# Editing a nanobody against 7,8-dihydroneopterin aldolase

The target was 7,8-dihydroneopterin aldolase from Ectothiorhodospiraceae: MDTVFLREIRLETTIGVTAWERQVRQTLLLDLDLGTDTRPAAESDDIQAAVDYAAVARFVQALAAEGECQLLETLAEHIADELRTQFGLPWVRLRLSKSGILPQCRTVGICIERGEQP

The starting binder was a nanobody (VHH): EVQLVESGGGLVQPGGSLRLSCAASGYTVSTGNNGWYRQAPGKGREFVAAILVNGNTRYADSVKGRFTISRDNSKNTVYLQMNSLRAEDTAVYYCAAFILDEDARRYWGQGTQVTVSS

Structure prediction before any mutation:
């Protein structure tokens, strides 16, 4: 399946379980792979036939800003479900990353895949 | 200006029914994705149901078979018929609209309380 991708979308959200994490907004990075057939857009050279990745980026930023999830897993599930619902996407894969949390590594994150990848 | 006004909430016994209404203004409901979300005390807002521009519907697993989303274009109104209500359905219910246009914004109502208690 062809994909449209976005890399390092900056999300501002409250995330984490500790008291200090609940009191601040943190920046997360979101990578998206969106399953779609790209041939109709290529054949017509018509932007209306393509995935509107600018709208996707704005939507996921707004979704994160509205949320106050404790876990990356929960936020990732919400993002995947809303993208498939609101954009009619049959398949999404995403990686949600948080930097500077552990002295042992630069980033921690989760990668999930949802929907039907033909 | 997009506005969404919910009504129809209230107190109901387990097994009962309620019908929520969402009167929309500032856009035509047939041109956007419309949905219902709910938020129980101490929990995040969760997806309940959506009706897309093309008429397709989607439901959260917890409400499938009990809730039905619909719209009446002549009244510019979205409905949520809730049957076989359970205590776990107690929440503030929010109407939402997603209009895929230049702004790619999601709009929210102020919410209506549904309480299921014996």
């Amino acid at each position: 399946m062809d994909t449209v991708f976005l890399r390092e979308i900056r999300l501002e959200t409250t995330i984490g379980v500790t008291a200090w994490e609940r009191q601040v907004r943190q920046t997360l990075l979101l990578d998206l792979d969106l399953g779609t057939d790209t041939r109709p857009a290529a054949e017509s050279d018509d932007i209306q036939a393509a995935v509107d990745y600018a709208a996707v980026a704005r939507f996921v930023q707004a979704l994160a800003a509205e949320g106050e999830c404790q876990l990356l897993e929960t936020l990732a599930e919400h993002i995947a479900d809303e993208l498939r619902t609101q954009f009619g996407l049959p398949w999404v894969r995403l990686r949600l990353s948080k930097s500077g949390i552990l002295p042992q590594c630069r980033t921690v994150g989760i990668c999930i895949e949802r929907g039907e990848q033909p | 200006e997009v506005q969404l006004v919910e009504s129809g909430g209230g107190l109901v016994q387990p097994g009962g029914s309620l019908r929520l209404s969402c009167a929309a203004s500032g856009y035509t409901v047939s041109t956007g994705n419309n949905g219902w979300y709910r938020q129980a005390p101490g929990k995040g807002r969760e997806f309940v149901a959506a009706i897309l521009v093309n008429g397709n519907t989607r439901y959260a697993d917890s409400v499938k078979g009990r809730f039905t989303i619909s719209r009446d274009n002549s009244k510019n109104t979205v409905y949520l018929q809730m049957n076989s209500l359970r205590a776990e359905d107690t929440a503030v219910y929010y109407c939402a609209a997603f209009i895929l246009d230049e702004d790619a914004r999601r709009y929210w109502g102020q919410g209506t309380q549904v309480t299921v208690s014996s």

The site was mostly helical. It combined the target's hydrophobic F59, L63 and F87 with charged R58, E66 and E82 and polar Q48 and Q86.

All structures and binding effects here were predicted by computation, not measured in a laboratory. Each variant was made from, and compared with, the best design so far, called the reference. Edits always name binder residues, and numbering runs sequentially along each chain rather than by an antibody scheme.

## 1. F98L and R106E

In CDR3, F98 lay against the target's F59, Q86 and F87, while R106 touched F59 and formed salt bridges with E66 and E82. The variant scored below the reference and could not be placed confidently. Glutamate probably repelled the acidic pair, though the smaller leucine may also have contributed.

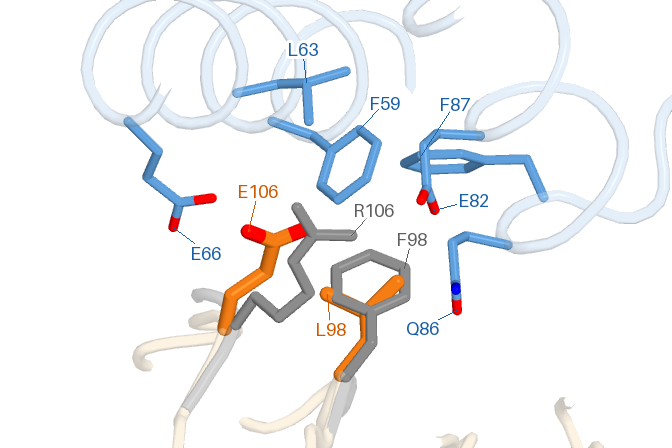
R106E and F98L overlaid on the earlier pose near target F59, E66, E82 and F87, with old side chains gray, new ones orange and target residues blue. Dashes in these pictures mark polar contacts in a single prediction; the discussion ignores those that don't recur across predictions.

## 2. R58N

The binder's R58, in CDR2, hydrogen-bonded to target T85 and the D81 backbone, but sat near the positively charged R84. Predicted affinity rose with asparagine, and this variant became the reference.

In a shifted pose, N58 bonded to the target's Q86 backbone and touched G88. Binder F47 gained contact with target Q86, and L100 with A55, while N33 and F98 lost some interactions. Relief of charge repulsion may have allowed a better fit.

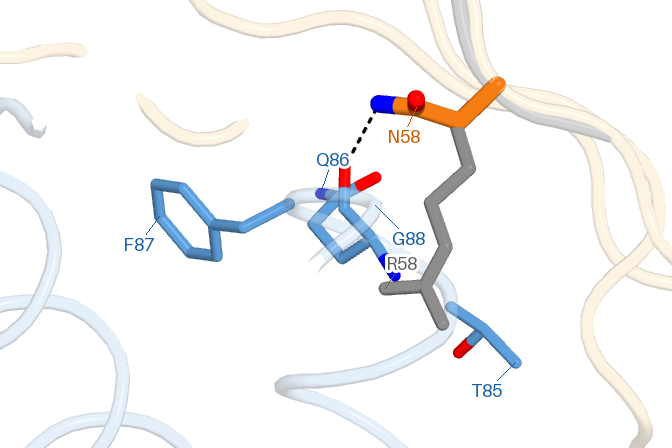
R58N near target T85, Q86 and G88, with the old binder overlaid on the new pose.

## 3. N54Y and E102W

N54 in CDR2 only grazed target Q48, as E102 in CDR3 did target R58. The result was a poorer predicted binder and was dropped. Y54 rested against Q48 and the W102 backbone bonded to R58, so the new contacts did not explain the decline. Removing a negative charge near that arginine may have mattered.

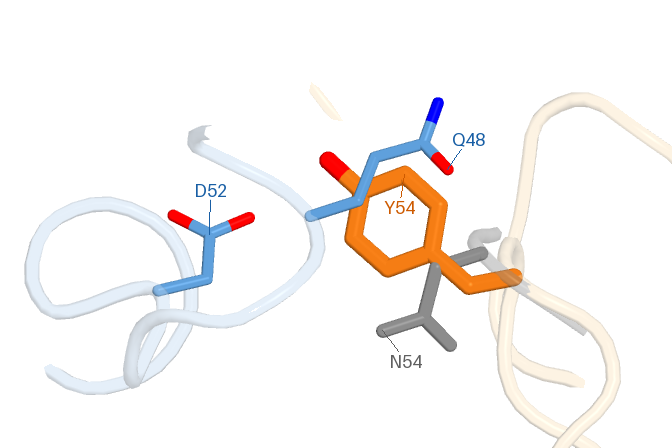
N54Y beside target Q48 and D52.

## 4. G32A, N33L and A104P

In CDR1, G32 had no stable contact and N33 brushed target Q86 and F87. In CDR3, A104 touched target Q61. The modelled interface improved greatly, and all three edits were carried forward.

L33 now nestled against target F59 and F87, P104 met R58 and A62, and A32 remained unengaged. Leucine plausibly suited the aromatic patch, and proline may have stiffened the loop, but their contributions could not be separated.

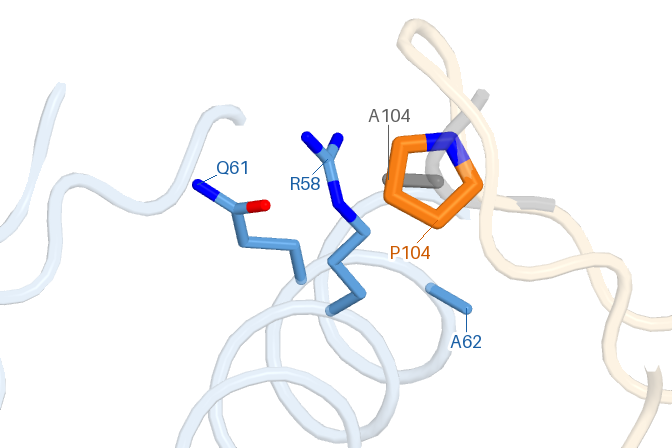
A104P beside target R58, Q61 and A62.

## 5. A50V, L100F and R106H

A50 in CDR2 touched target Q86. In CDR3, L100 lay against target A55 and R58, and R106 paired with E66 and E82. Predicted affinity fell sharply, with no reliable pose, and the reference stood. Histidine, shorter than arginine and mostly neutral, probably could not keep the salt bridges, and the other edits may have added crowding.

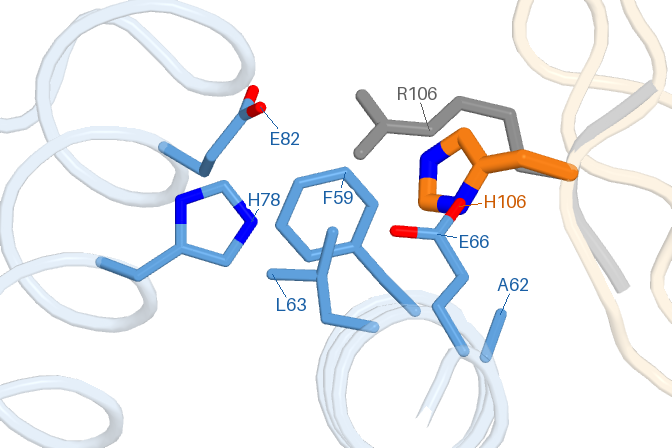
R106H overlaid on the earlier pose near target E66, H78 and E82.

## 6. R105L

R105 in CDR3 made only glancing contact with target A62. Leucine was predicted to be damaging and was not kept. It scarcely reached A62 either, but binder L33 lost contact with target F59, and binder D101 lost its backbone bond to target R58. The arginine may therefore have helped indirectly, by positioning the loop.

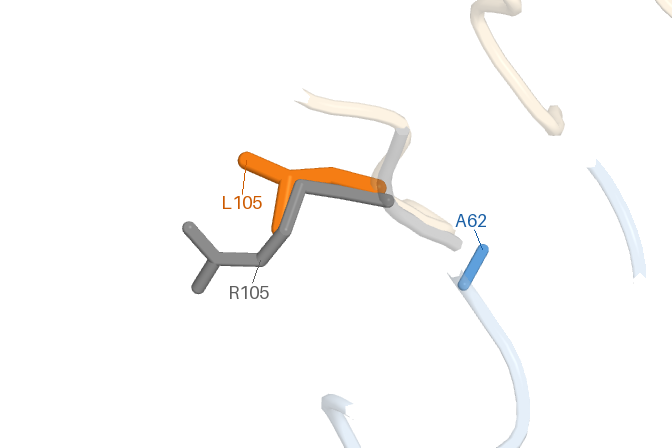
R105L beside target A62.

## 7. L33H, L100M and R106V

L33 sat against target F59 and F87, L100 touched A55 and R58, and R106 bridged to E66 and E82. This variant scored far below the reference, and its placement was uncertain. Likely costs were a polar ring on the aromatic patch and a valine unable to pair with the glutamates.

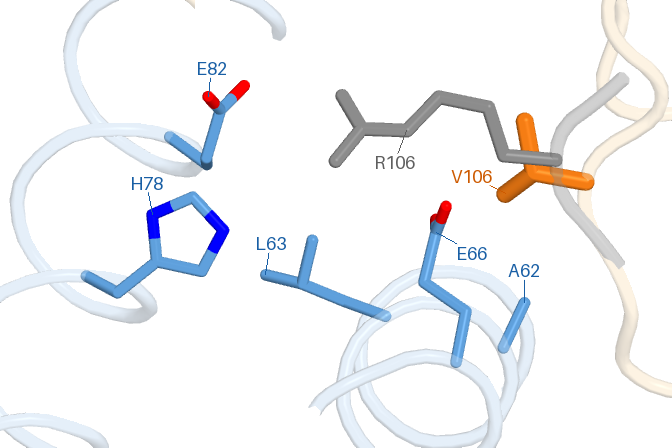
R106V with target E66, H78 and E82.

## 8. L52F, N58H and P104I

In CDR2, L52 touched target F87, and N58 bonded to the Q86 backbone. P104 rested on target R58 and A62. The modelled interface deteriorated badly, so the edits were discarded. No dependable pose emerged to explain why, though three larger side chains may have overfilled a close fit.

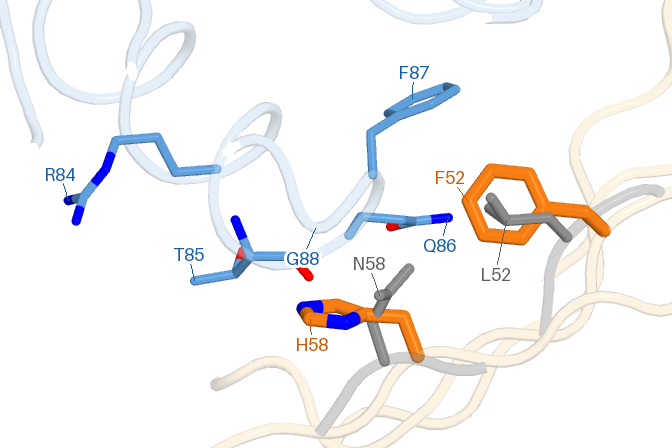
N58H and L52F with target T85, Q86, F87 and G88.

## 9. E102D

In the reference, E102 formed a salt bridge with target R58. Aspartate was predicted to be tolerated, scoring about the same, and the reference was retained. D102 kept the bridge, suggesting that either acidic side chain had enough reach.

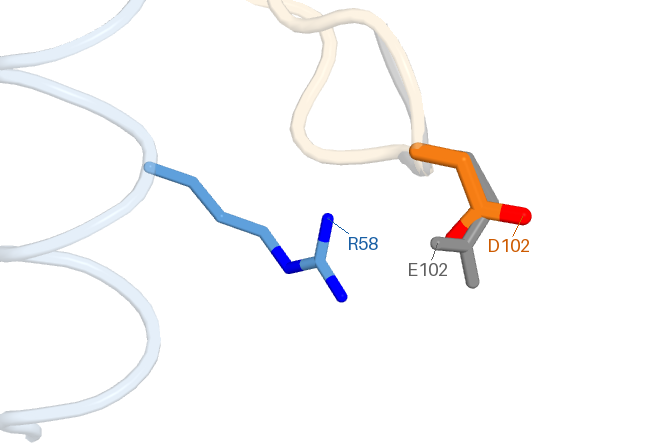
E102D beside target R58.

## 10. N54Y and F98T

By now N54 hydrogen-bonded to the target's Q48 backbone, and F98 contacted F59, A62 and L63. The pair of edits gave a better predicted binder, which became the reference.

Y54 lay across target I47 and Q48, while binder N56 took over the backbone bond. T98 touched only F59, and binder P104 gained target Q61. Tyrosine's broad face may have helped, or the smaller threonine may have let the loops settle. N54Y had also appeared in the poorer third variant, so its companion edit or background apparently mattered.

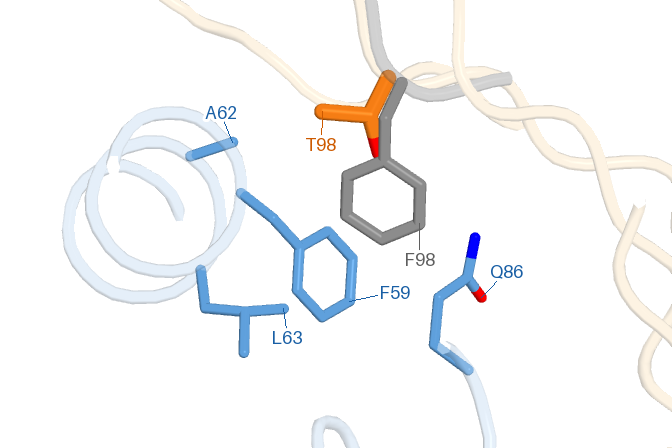
F98T beside target F59, A62 and L63.

## 11. L33V and R106L

L33 contacted target F59 and F87, and R106 paired with E66 and E82. Predicted affinity dropped steeply, leaving the reference in place. There was no trustworthy pose, but leucine could not form salt bridges, and valine may have been too short for the aromatic patch.

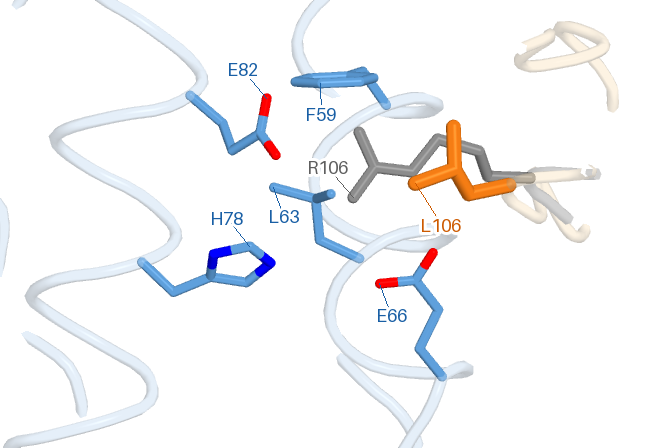
R106L overlaid on the earlier pose near target F59, E66 and E82.

## 12. L33I, L52N and T98F

These positions shared the target's aromatic patch: L52 touched F87, T98 touched F59, and L33 touched both. The variant scored far below the reference.

F98 regained target A62 and L63, but I33 only skimmed Q86 and F87, and N52 had no stable partner. Binder A50, Y54 and N56 also lost contacts. A polar residue at 52 may have loosened CDR2, although that edit was not tested alone.

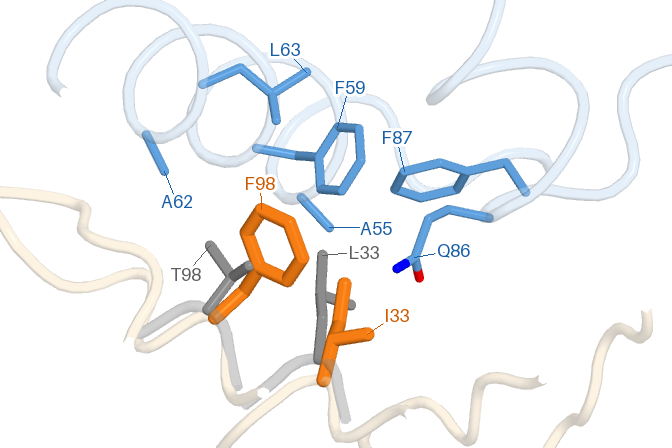
T98F and L33I with target F59, A62, L63 and F87.

## 13. D101W and R105L

In CDR3, D101 bonded through its backbone to target R58, while R105 touched A65 and lay near the like-charged R25. Together the edits were predicted to be very damaging, and neither was kept. The binder found no convincing pose. R105L had already been unfavorable alone, and bulky tryptophan may have disturbed the loop further.

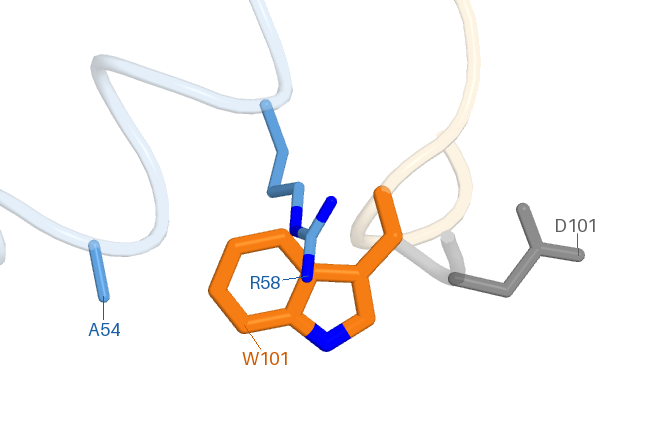
D101W overlaid on the earlier pose near target A54 and R58.

## 14. L52R and P104T

L52 leaned on target F87, and P104 on R58, Q61 and A62. This variant was a much poorer predicted binder than the reference.

R52 still touched F87 and bonded to the target's Q86 backbone, while binder N58 switched its bond from Q86 to T85 and left F87. T104 lost A62. Arginine may have displaced N58, and removing proline may have slackened CDR3.

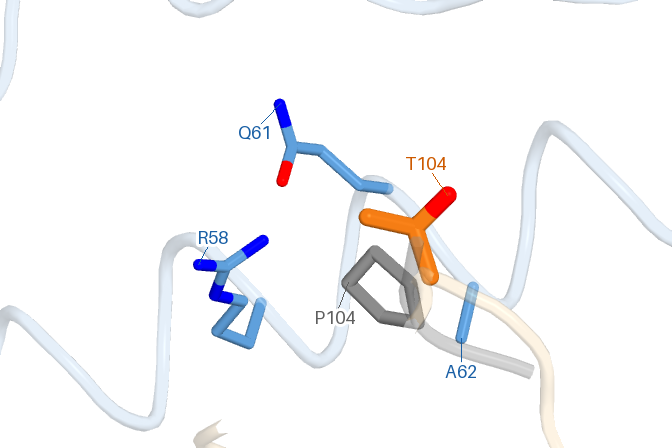
P104T beside target R58, Q61 and A62.

## 15. Y54M and L100F

Y54 covered target I47 and Q48, and L100 met A55 and R58. The modelled interface deteriorated, and the reference held. M54 kept only Q48, and binder N56 lost its backbone bond there. F100 retained leucine's partners, though binder P104 lost target Q61. Reduced coverage around I47 was one plausible cause, and extra bulk at 100 another.

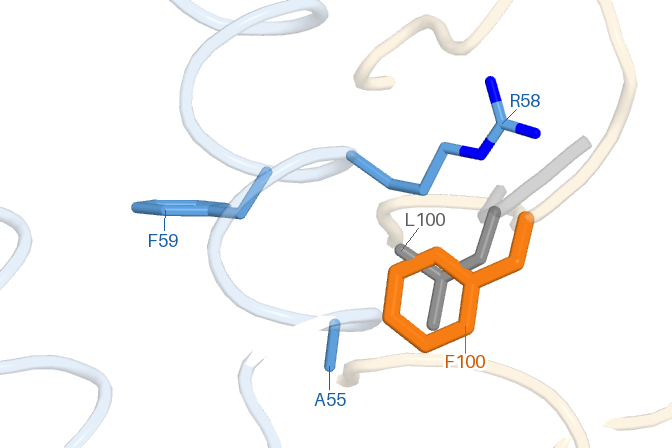
L100F beside target A55, R58 and F59.

## 16. L33K, L100I and R105L

L33 lay on target F59 and F87, L100 on A55 and R58, and R105 on A65. Predicted affinity fell far below that of the reference, and the binding pose was unresolved. Burying lysine's charge in a hydrophobic patch was probably costly, on top of the previously unfavorable R105L.

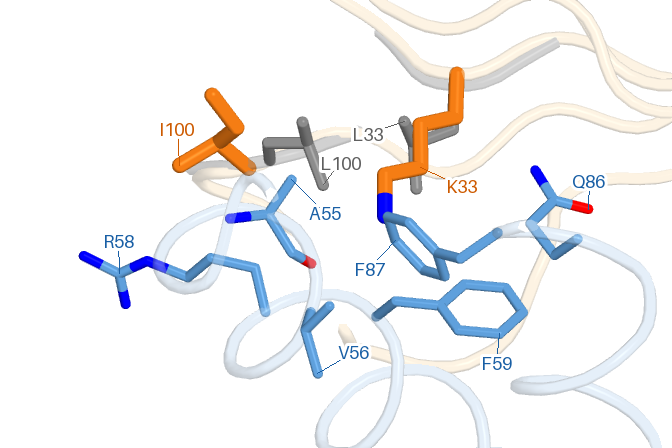
L33K and L100I overlaid on the earlier pose near target A55, R58, F59 and F87.

## 17. L33I

L33 again started against target F59 and F87. Predicted affinity was essentially unchanged, and the reference kept leucine. I33 held both contacts, although binder N56 lost its bond to target Q48. A similar hydrophobic residue seemed sufficient, suggesting that variant 12 suffered from its other edits or their combination.

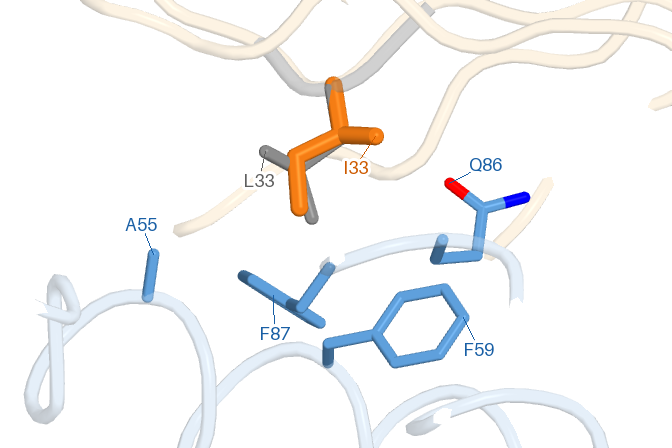
L33I beside target F59 and F87.

## The final design and what the target wants

The best design was variant 10, a far better predicted binder than the start, with a confidently modelled interface. It carried G32A, N33L, N54Y, R58N, F98T and A104P.

Final sequence: EVQLVESGGGLVQPGGSLRLSCAASGYTVSTALNGWYRQAPGKGREFVAAILVYGNTNYADSVKGRFTISRDNSKNTVYLQMNSLRAEDTAVYYCAATILDEDPRRYWGQGTQVTVSS

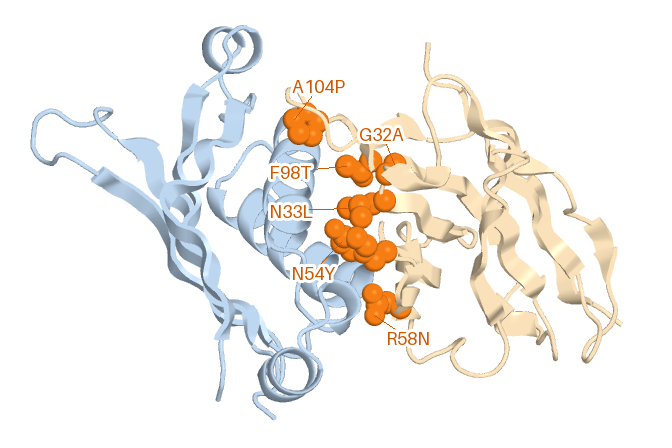
The final complex, with the target pale blue, the binder pale orange and side chains that differ from the start as orange spheres.

The predictions favor aliphatic side chains on the target's F59 and F87 patch: leucine or isoleucine at binder position 33 and leucine at 52, with threonine sufficient at 98. They also favor binder R106 opposite target E66 and E82. Every variant replacing it fared worse, although each carried other edits.

Around target Q86, the best model used the binder's framework Y37 for hydrogen bonds, F47 and A50 for packing, and neutral N58 to reach the backbone. R58N was the only improvement isolated as a single edit. Binder Y54 and N56 engaged the target around Q48, while L100, the D101 backbone and P104 fitted the helix bearing target R58. Either acid served at 102, and arginine was preferred to leucine at 105.

The predictions argue against positive charge near target R84. More tentatively, because the edits came in groups, they disfavor polar or charged residues at binder positions 33 and 52, and extra bulk at 100 or 101.